Design review of a minibinder against a cytochrome c-552/4 domain-containing protein

The target was a bacterial cytochrome c-552/4 domain-containing protein, possibly just one domain of it, and the binder was a 63-residue helical miniprotein. Nothing was tested in the laboratory: all structures and effects on binding were computed.

Target sequence: MKAKVFILSAGFAVMLSSLSFADQHPLPPDTIRSLPPQQQQCRVCHQQVTPKVYKEWAHSKHAIANVRCFQCHGTFEDFHRTPPLTKCMACHYNEVETMQKNKPGSVCWDCHKEHIFEFHGHGVKKIKTAKDFGVK

Starting binder: QENYELRKEYDKLFDELVSLFKKMDPEERRKYRDLYIERSREAAGTEEDVKLLKKLIEAIKSQ

In silico complex, binder last:
Amino acid sequence: MKAKVFILSAGFAVMLSSLSFADQHPLPPDTIRSLPPQQQQCRVCHQQVTPKVYKEWAHSKHAIANVRCFQCHGTFEDFHRTPPLTKCMACHYNEVETMQKNKPGSVCWDCHKEHIFEFHGHGVKKIKTAKDFGVK
Amino acid sequence: QENYELRKEYDKLFDELVSLFKKMDPEERRKYRDLYIERSREAAGTEEDVKLLKKLIEAIKSQ
């Protein structure tokens, strides 16, 4: 009823029993590897289980550039619900570097709502889209 | 095309490119980033991304 404490009390959870629970994908890697190859793609499942997230991504500049879910969130064995900034940095090195210099500890989605990541024009209330930057 | 082994290789190469970018000025990073994005937009999947990352890394190391 109210006692959906994961846990087990703190005294039970010997820290040896598992890796980080916060970063584990709900389906284990071995389960995912047993699926047909088409079904091992993040977007195939998440089109169904998180359709709003999928739709936001599908309309983003990332989808247009063919940047897929794993490129930010990692593989099933190295999954991060919240991606580390290093996953952005082959494309956004300069922007991350400037952001960290100006406001250490900040993250992109403090200002750019995931998963659409729209750009805000300075002094402009309307959010610019990929079309505004010449991307199909 | 997004099988587990390709995704692992992508991650490794992506991290290597980031490490090389650390030594570069911002204009040079932007050049290689723009080449990657243009080609990735046309790519069929992770196999093509891996091939492209290898080419970019090789080009950077040879200059």
């Amino acid at each position: 009823m109210k006692a959906k404490v994961f846990i087990l009390s703190a005294g039970f959870a010997v820290m040896l029993s598992s890796l980080s629970f916060a970063d584990q994908h709900p389906l284990p890697p071995d389960t995912i590897r047993s699926l047909p190859p088409q079904q091992q793609q993040c977007r195939v499942c998440h089109q169904q289980v998180t359709p709003k997230v999928y739709k936001e991504w599908a309309h983003s500049k990332h989808a247009i550039a063919n940047v897929r879910c794993f490129q930010c969130h990692g593989t099933f064995e190295d999954f991060h619900r919240t991606p580390p900034l290093t996953k952005c940095m082959a494309c956004h090195y300069n922007e991350v570097e400037t952001m960290q210099k100006n406001k250490p500890g900040s993250v992109c989605w403090d200002c750019h709502k995931e998963h659409i990541f729209e750009f805000h024009g300075h002094g402009v209330k309307k959010i610019k889209t990929a079309k505004d930057f010449g991307v199909k | 095309q997004e099988n587990y082994e390709l995704r692992k290789e992508y991650d490794k190469l992506f991290d290597e490119l980031v490490s090389l970018f650390k030594k570069m000025d911002p204009e040079e990073r932007r050049k290689y980033r723009d080449l990657y994005i243009e080609r990735s937009r046309e790519a069929a999947g992770t196999e093509e991304d891996v091939k492209l990352l290898k080419k970019l890394i090789e080009a950077i190391k040879s200059q």

The site included a helical stretch of the target from Lys87 to Glu97, a patch around Ala65, Arg68, Phe70 and Gln71, and a loop bearing Thr75 and Glu77. Each step made two swaps in the binder and was compared with the parent sequence, the best design up to that point.

1. The first swaps were p.Tyr4Arg and p.Lys22Tyr, both in helix 1. Tyr4 had rested on target Thr75 and Glu77, while Lys22 had grazed target Tyr93. Predicted binding was greatly reduced, and the binder could not be placed reliably. With no contacts to inspect, the cause remained open.

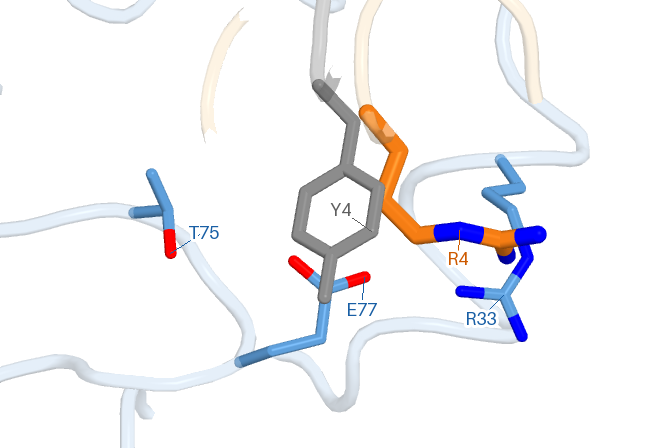
The p.Tyr4Arg swap near target Arg33, Thr75 and Glu77, with the old side chain gray, the new one orange and target residues blue. Throughout, dashed lines are the polar contacts of just the one model drawn; the text follows the consensus of the predictions, so the two can differ.

2. Helix 2 received p.Arg29Leu and p.Tyr36Ile. Arg29 had lain against target Tyr93, hydrogen-bonded to Asn94 and formed a salt bridge with Glu97; Tyr36 had brushed target Gln71 and Cys91. The pair sharply reduced predicted binding. Leu29 kept only the Tyr93 contact, Ile36 stayed marginal, and binder Pro26 lost its backbone bond to target Asn94. Leucine can mimic arginine's hydrocarbon stem but not its charged tip, which probably mattered here.

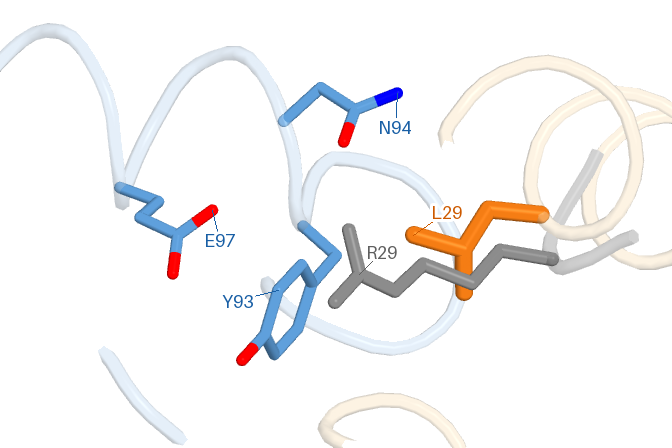
The p.Arg29Leu swap with target Tyr93, Asn94 and Glu97.

3. This step combined p.Tyr10Ser and p.Arg33Leu. Tyr10 had contacted target Phe70 and Gln71, hydrogen-bonding to the latter, and binder Arg33 had leaned on target Cys91 and bonded to its backbone. Predicted binding was severely reduced, with no dependable placement. Serine was perhaps too small to cover Phe70, and leucine has no side-chain hydrogen-bond donor.

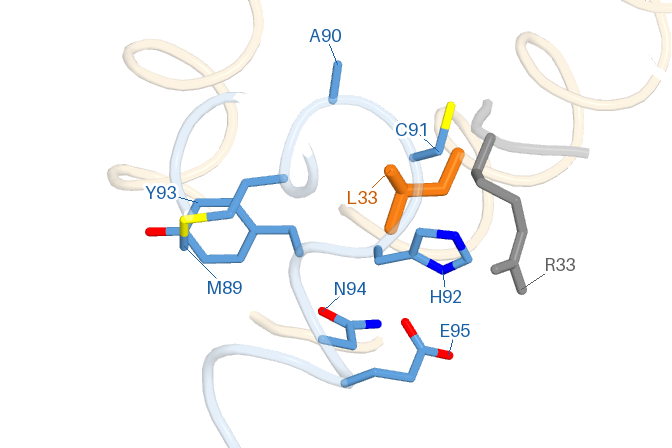
The p.Arg33Leu swap beside target residues Met89 to Glu95.

4. With p.Arg33Gln and p.Asp49Leu, the binder changed its link to the target Cys91 backbone and the helix 3 residue paired with target Arg68. Predicted binding was reduced. Gln33 preserved the backbone bond and reached target Tyr93, but both Leu49 and binder Glu2 lacked a salt bridge to Arg68. Leaving that charge without partners was a plausible cause.

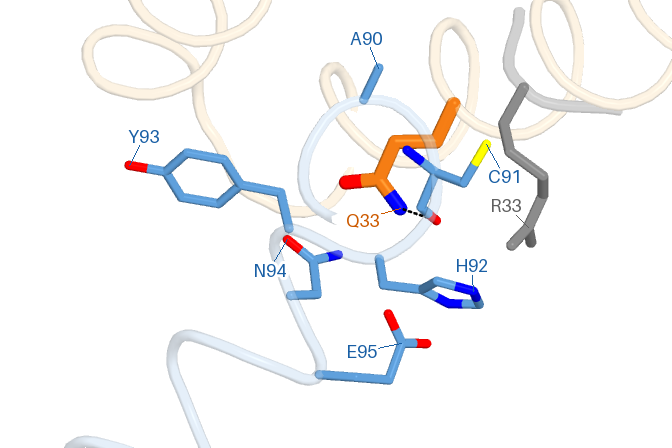
The p.Arg33Gln swap beside target residues Ala90 to Glu95.

5. Two tyrosines entered through p.Phe14Tyr and p.Lys22Tyr. Phe14 had sat on target Lys87 and Ala90, and Lys22 at the edge of target Tyr93. The result was a large reduction in predicted binding. Yet Tyr14 added hydrogen bonds to the Lys87 and Ala90 backbones, and Tyr22 settled on target Met89 and Tyr93. These gains did not explain the result, though a few binder contacts disappeared elsewhere.

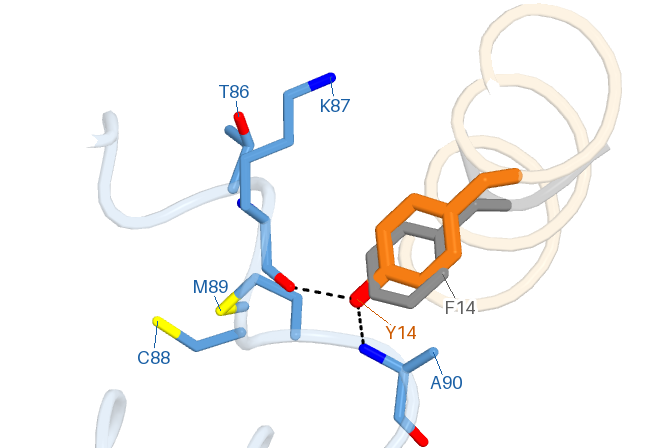
The p.Phe14Tyr swap beside target residues Thr86 to Ala90.

6. The swaps p.Arg29His and p.Arg41Leu replaced the arginine spanning target Tyr93, Asn94 and Glu97 and another lying on target Ile64 and Ala65. Predicted binding was heavily reduced, and the model found no convincing arrangement. Histidine, shorter and mostly neutral, would be a poor partner for Glu97, although Leu41 may have contributed.

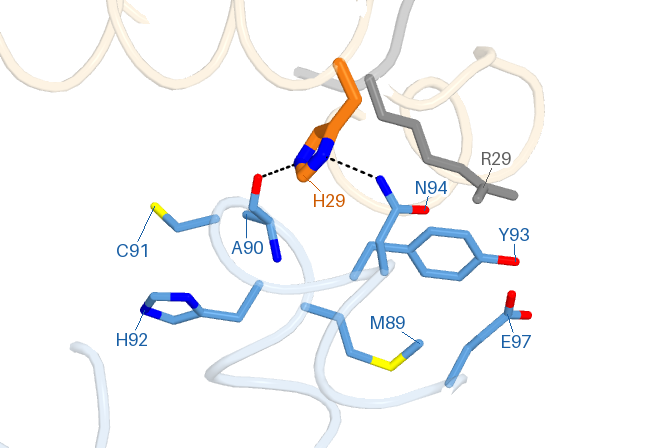
The p.Arg29His swap with target residues Met89 to Asn94 and Glu97.

7. Here p.Arg33Leu was paired with p.Ser40Ile. The old side chains had hydrogen-bonded to the target backbone, at Cys91 and Ala65 respectively. A steep reduction in predicted binding followed. Leu33 nestled among target Ala90, Cys91, Tyr93 and Asn94, while Ile40 only skimmed target Ala65 and Val67. Nonpolar contact apparently did not compensate for leaving backbone groups unpaired.

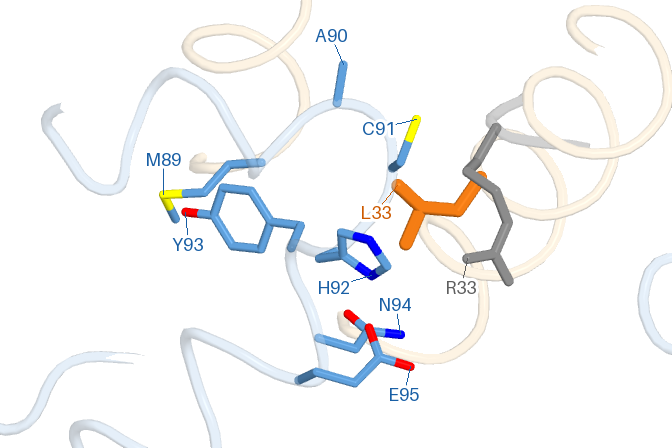
The p.Arg33Leu swap against target residues Met89 to Glu95.

8. The swaps p.Tyr10Met and p.Phe14Met replaced the helix 1 rings facing target Phe70 and Gln71, and Lys87 and Ala90. Predicted binding improved, and this design became the parent sequence. Met10 retained both neighbors without the hydrogen bond, and Met14 touched only Ala90. Flexible nonpolar chains may have fitted more comfortably than rigid rings, but the contacts showed no obvious gain, and neither swap was tested alone.

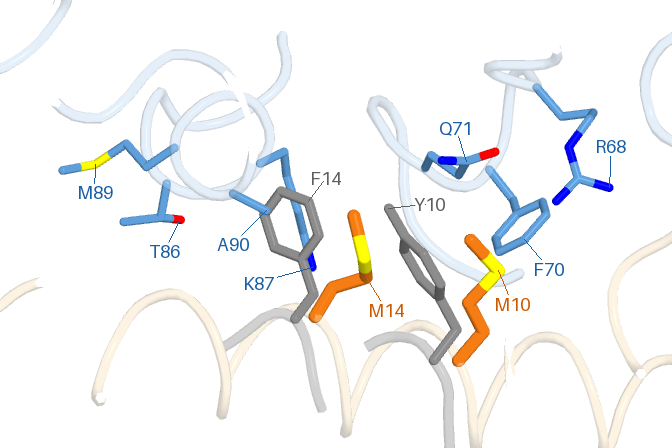
The p.Tyr10Met and p.Phe14Met swaps, with target residues including Phe70, Gln71, Lys87 and Ala90.

9. Next came p.Pro26Met and p.Ile37Lys. Pro26 had bonded through its backbone to target Asn94, and Ile37 had touched target Cys91. Predicted binding was essentially unchanged, so the parent sequence stayed. Met26 kept the bond, which needs no particular side chain. Lys37 lost steady contact, while binder Asp15 paired with target Lys87, so small gains and losses may have cancelled.

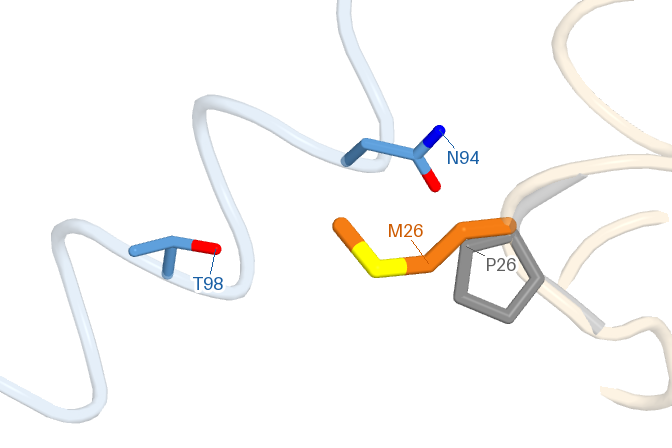
The p.Pro26Met swap near target Asn94 and Thr98.

10. This step introduced p.Phe21Leu and p.Arg29Tyr. Phe21 had covered target Ala90 and Tyr93, beside the Arg29 network with Tyr93, Asn94 and Glu97. Predicted binding was drastically reduced, and the binder's position became uncertain. Shrinking one side chain and neutralizing the other probably disturbed both sets of contacts around Tyr93.

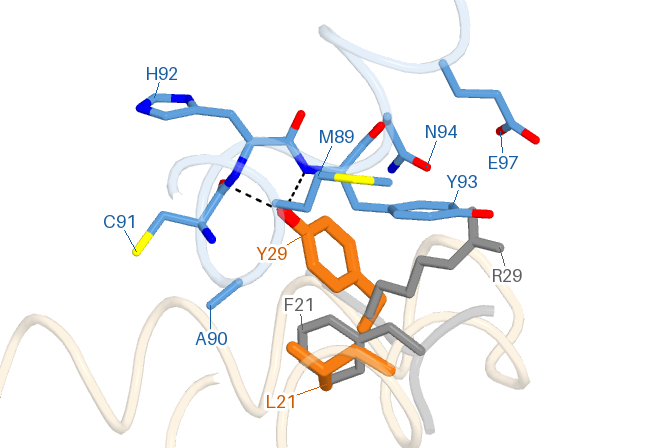
The p.Arg29Tyr and p.Phe21Leu swaps with target residues Met89 to Asn94 and Glu97.

11. The pair p.Glu2Lys and p.Arg29Gly altered the binder's partners for target Arg68 and Glu97; Glu2 had also touched target Gln41. This reduced predicted binding. Neither new residue held a steady contact, and binder Pro26 and Arg33 lost their hydrogen bonds to target Asn94 and Cys91. The missing salt bridges were a likely cause, and glycine may also have loosened helix 2.

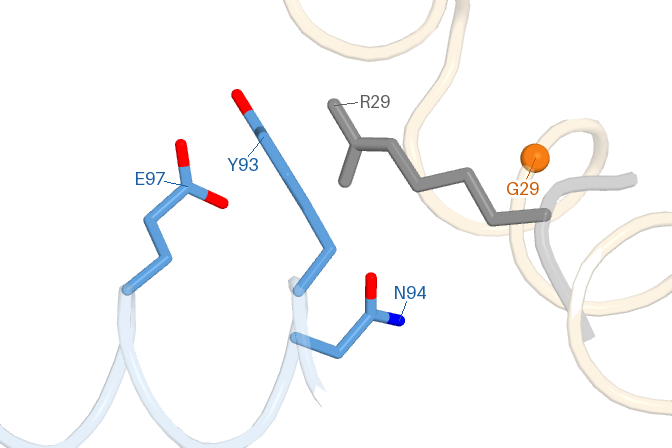
The p.Arg29Gly swap with target Tyr93, Asn94 and Glu97.

12. The swaps p.Lys22Leu and p.Ala43Gly changed residues that had only lightly met target Tyr93 and Asn66. Predicted binding was reduced. Leu22 remained peripheral and Gly43 lost contact, which explained little. A floppier binder loop or an exposed hydrophobic side chain might have been responsible.

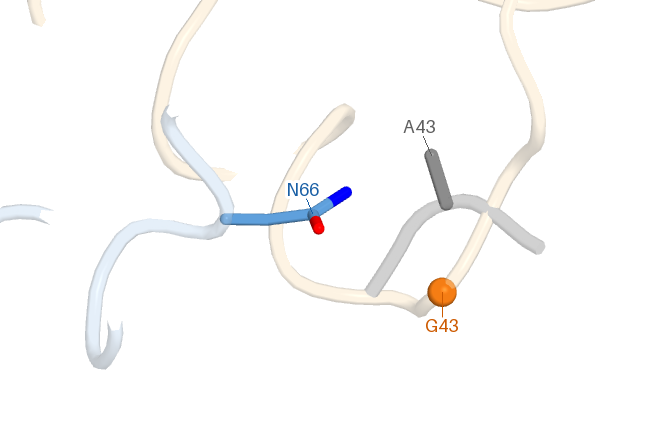
The p.Ala43Gly swap near target Asn66.

13. Near the binder's amino terminus came p.Asn3Gln and p.Tyr4Trp. Asn3 had grazed target Gln40; Tyr4 now lay on target Arg33 and Glu77, hydrogen-bonding to the latter. Predicted binding hardly changed, and neither swap was kept. Gln3 made no steady contact, while Trp4 spread across target Pro29, Ile32, Arg33, Phe76 and Glu77. The broader ring may merely have offset the lost hydrogen bond.

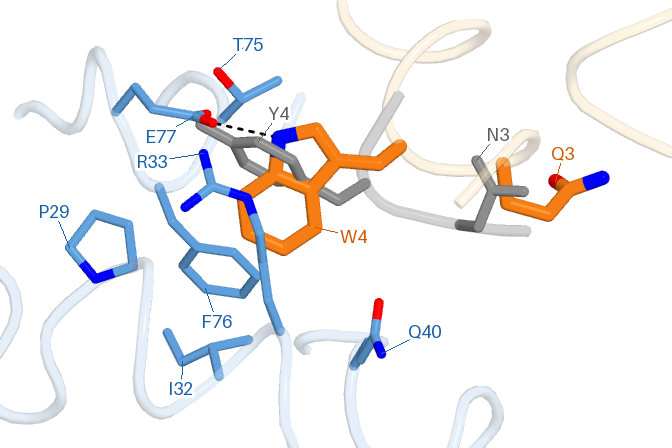
The p.Tyr4Trp and p.Asn3Gln swaps with target Pro29, Ile32, Arg33, Gln40 and Thr75 to Glu77.

14. This step joined p.Arg7Gln with p.Thr46Val. Arg7 had touched target Phe70 and Gln40, bonding to the Gln40 backbone, and Thr46 had hydrogen-bonded to target Arg68. Predicted binding was improved, making this the new parent sequence. Gln7 kept the backbone bond and the Phe70 contact, and Val46 lay against Arg68 and Phe70. Binder Tyr4 also gained bonds to the target Phe76 and Glu77 backbones. Better nonpolar cover for Phe70 and less positive charge near Arg68 may both have helped.

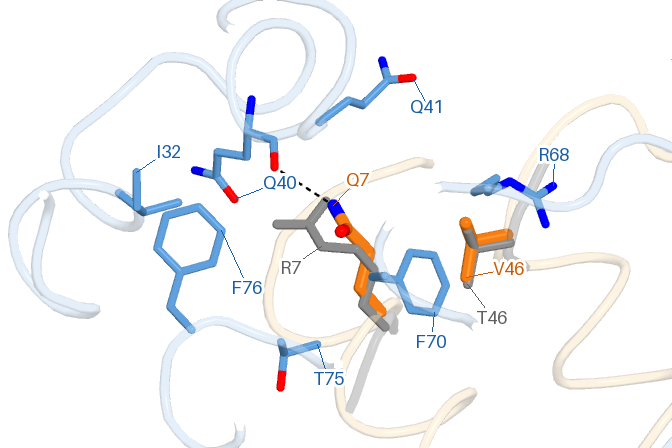
The p.Arg7Gln and p.Thr46Val swaps, with target residues including Gln40, Arg68, Phe70 and Phe76.

15. The swaps were p.Lys8Thr and p.Lys22Arg. Lys8 had touched target Thr75 and paired with Glu77, but sat near the like-charged target Arg33; Lys22 had skirted target Tyr93. Predicted binding stayed about the same, as did the parent sequence. Thr8 only just reached Thr75, and Arg22 rested on Tyr93. Relief from repulsion perhaps balanced the lost salt bridge.

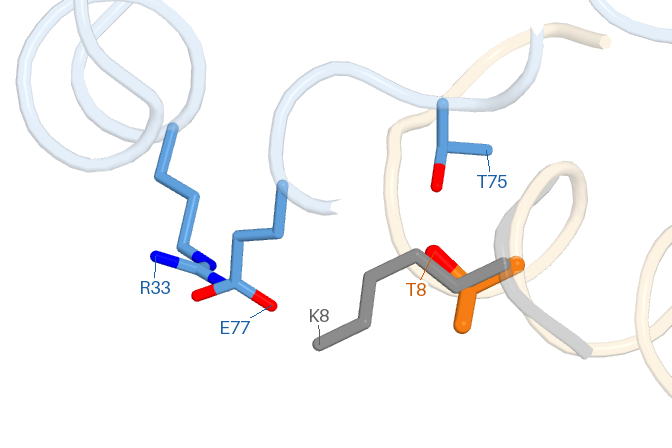
The p.Lys8Thr swap with target Arg33, Thr75 and Glu77.

16. Then p.Lys8Tyr accompanied p.Ala43Asn. Lys8 had bridged to target Glu77, and the Ala43 backbone had by now bonded to target Asn66. No clear change in predicted binding emerged, and the swaps were dropped. Tyr8 lay on target Thr75 and Glu77, while Asn43 kept only faint contact with Asn66. Neither polar link seemed essential.

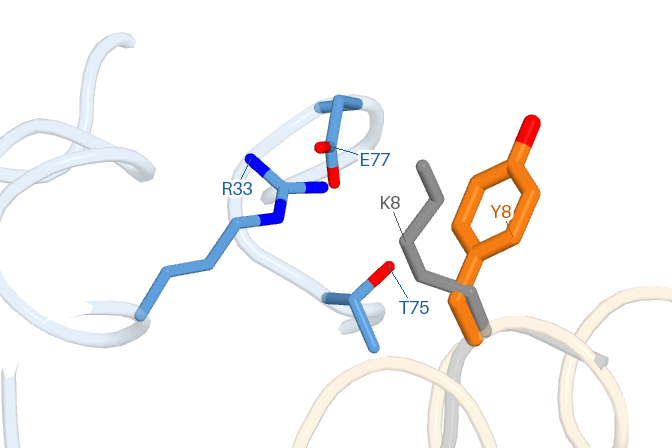
The p.Lys8Tyr swap with target Arg33, Thr75 and Glu77.

17. The swaps p.Lys8Ile and p.Ser40Asp replaced the partner of target Glu77 and a serine whose backbone had bonded to target Asn66. Predicted binding was about level, so the parent sequence remained. Ile8 touched target Thr75 and Asp40 lost contact. Binder Arg33 and Ile37 released target Cys91, but new hydrogen bonds from binder Tyr36 to target Gln71, and from binder Arg39 to the target Ala65 and Asn66 backbones, may have compensated.

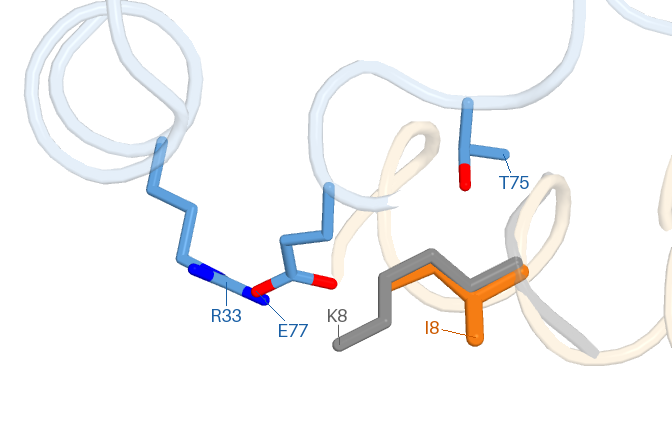
The p.Lys8Ile swap with target Arg33, Thr75 and Glu77.

The best design came from step 14 and carried p.Arg7Gln, p.Tyr10Met, p.Phe14Met and p.Thr46Val. Its predicted binding was greatly improved over the start, and its interface was modelled with confidence.

Final binder: QENYELQKEMDKLMDELVSLFKKMDPEERRKYRDLYIERSREAAGVEEDVKLLKKLIEAIKSQ

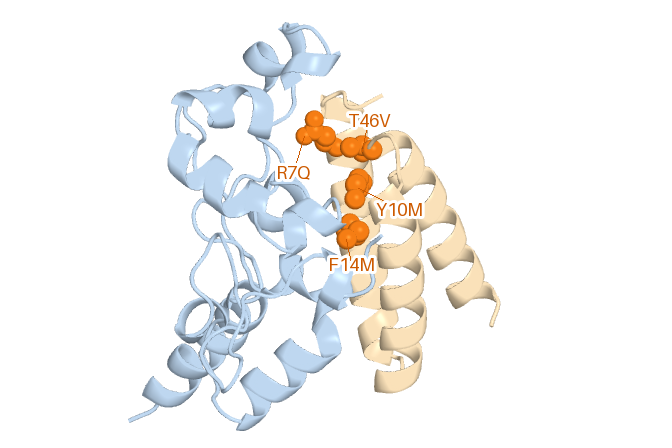
The final complex, with the target pale blue, the binder pale orange and side chains that differ from the start as orange spheres.

The predictions favored a nonpolar center with polar anchors, although paired swaps left individual contributions uncertain. Binder Met10 and Val46, alongside Gln7, covered target Phe70, while binder Met14, Val18 and Phe21 covered the surface around target Ala90 and Tyr93. Among the anchors, the predictions favored binder Arg29 for target Asn94 and Glu97, a hydrogen-bond donor at binder position 33 for the target Cys91 backbone, and acids at binder positions 2 and 49 for target Arg68. An aromatic ring at binder position 4 suited the target loop from Thr75 to Glu77, and position 8 tolerated varied side chains.

Every design that replaced binder Arg29, put leucine at position 33 or put tyrosine or leucine at position 22 had reduced predicted binding, as did those that swapped out an acid facing target Arg68. These were the changes to avoid, and extra contacts alone did not reliably improve the prediction.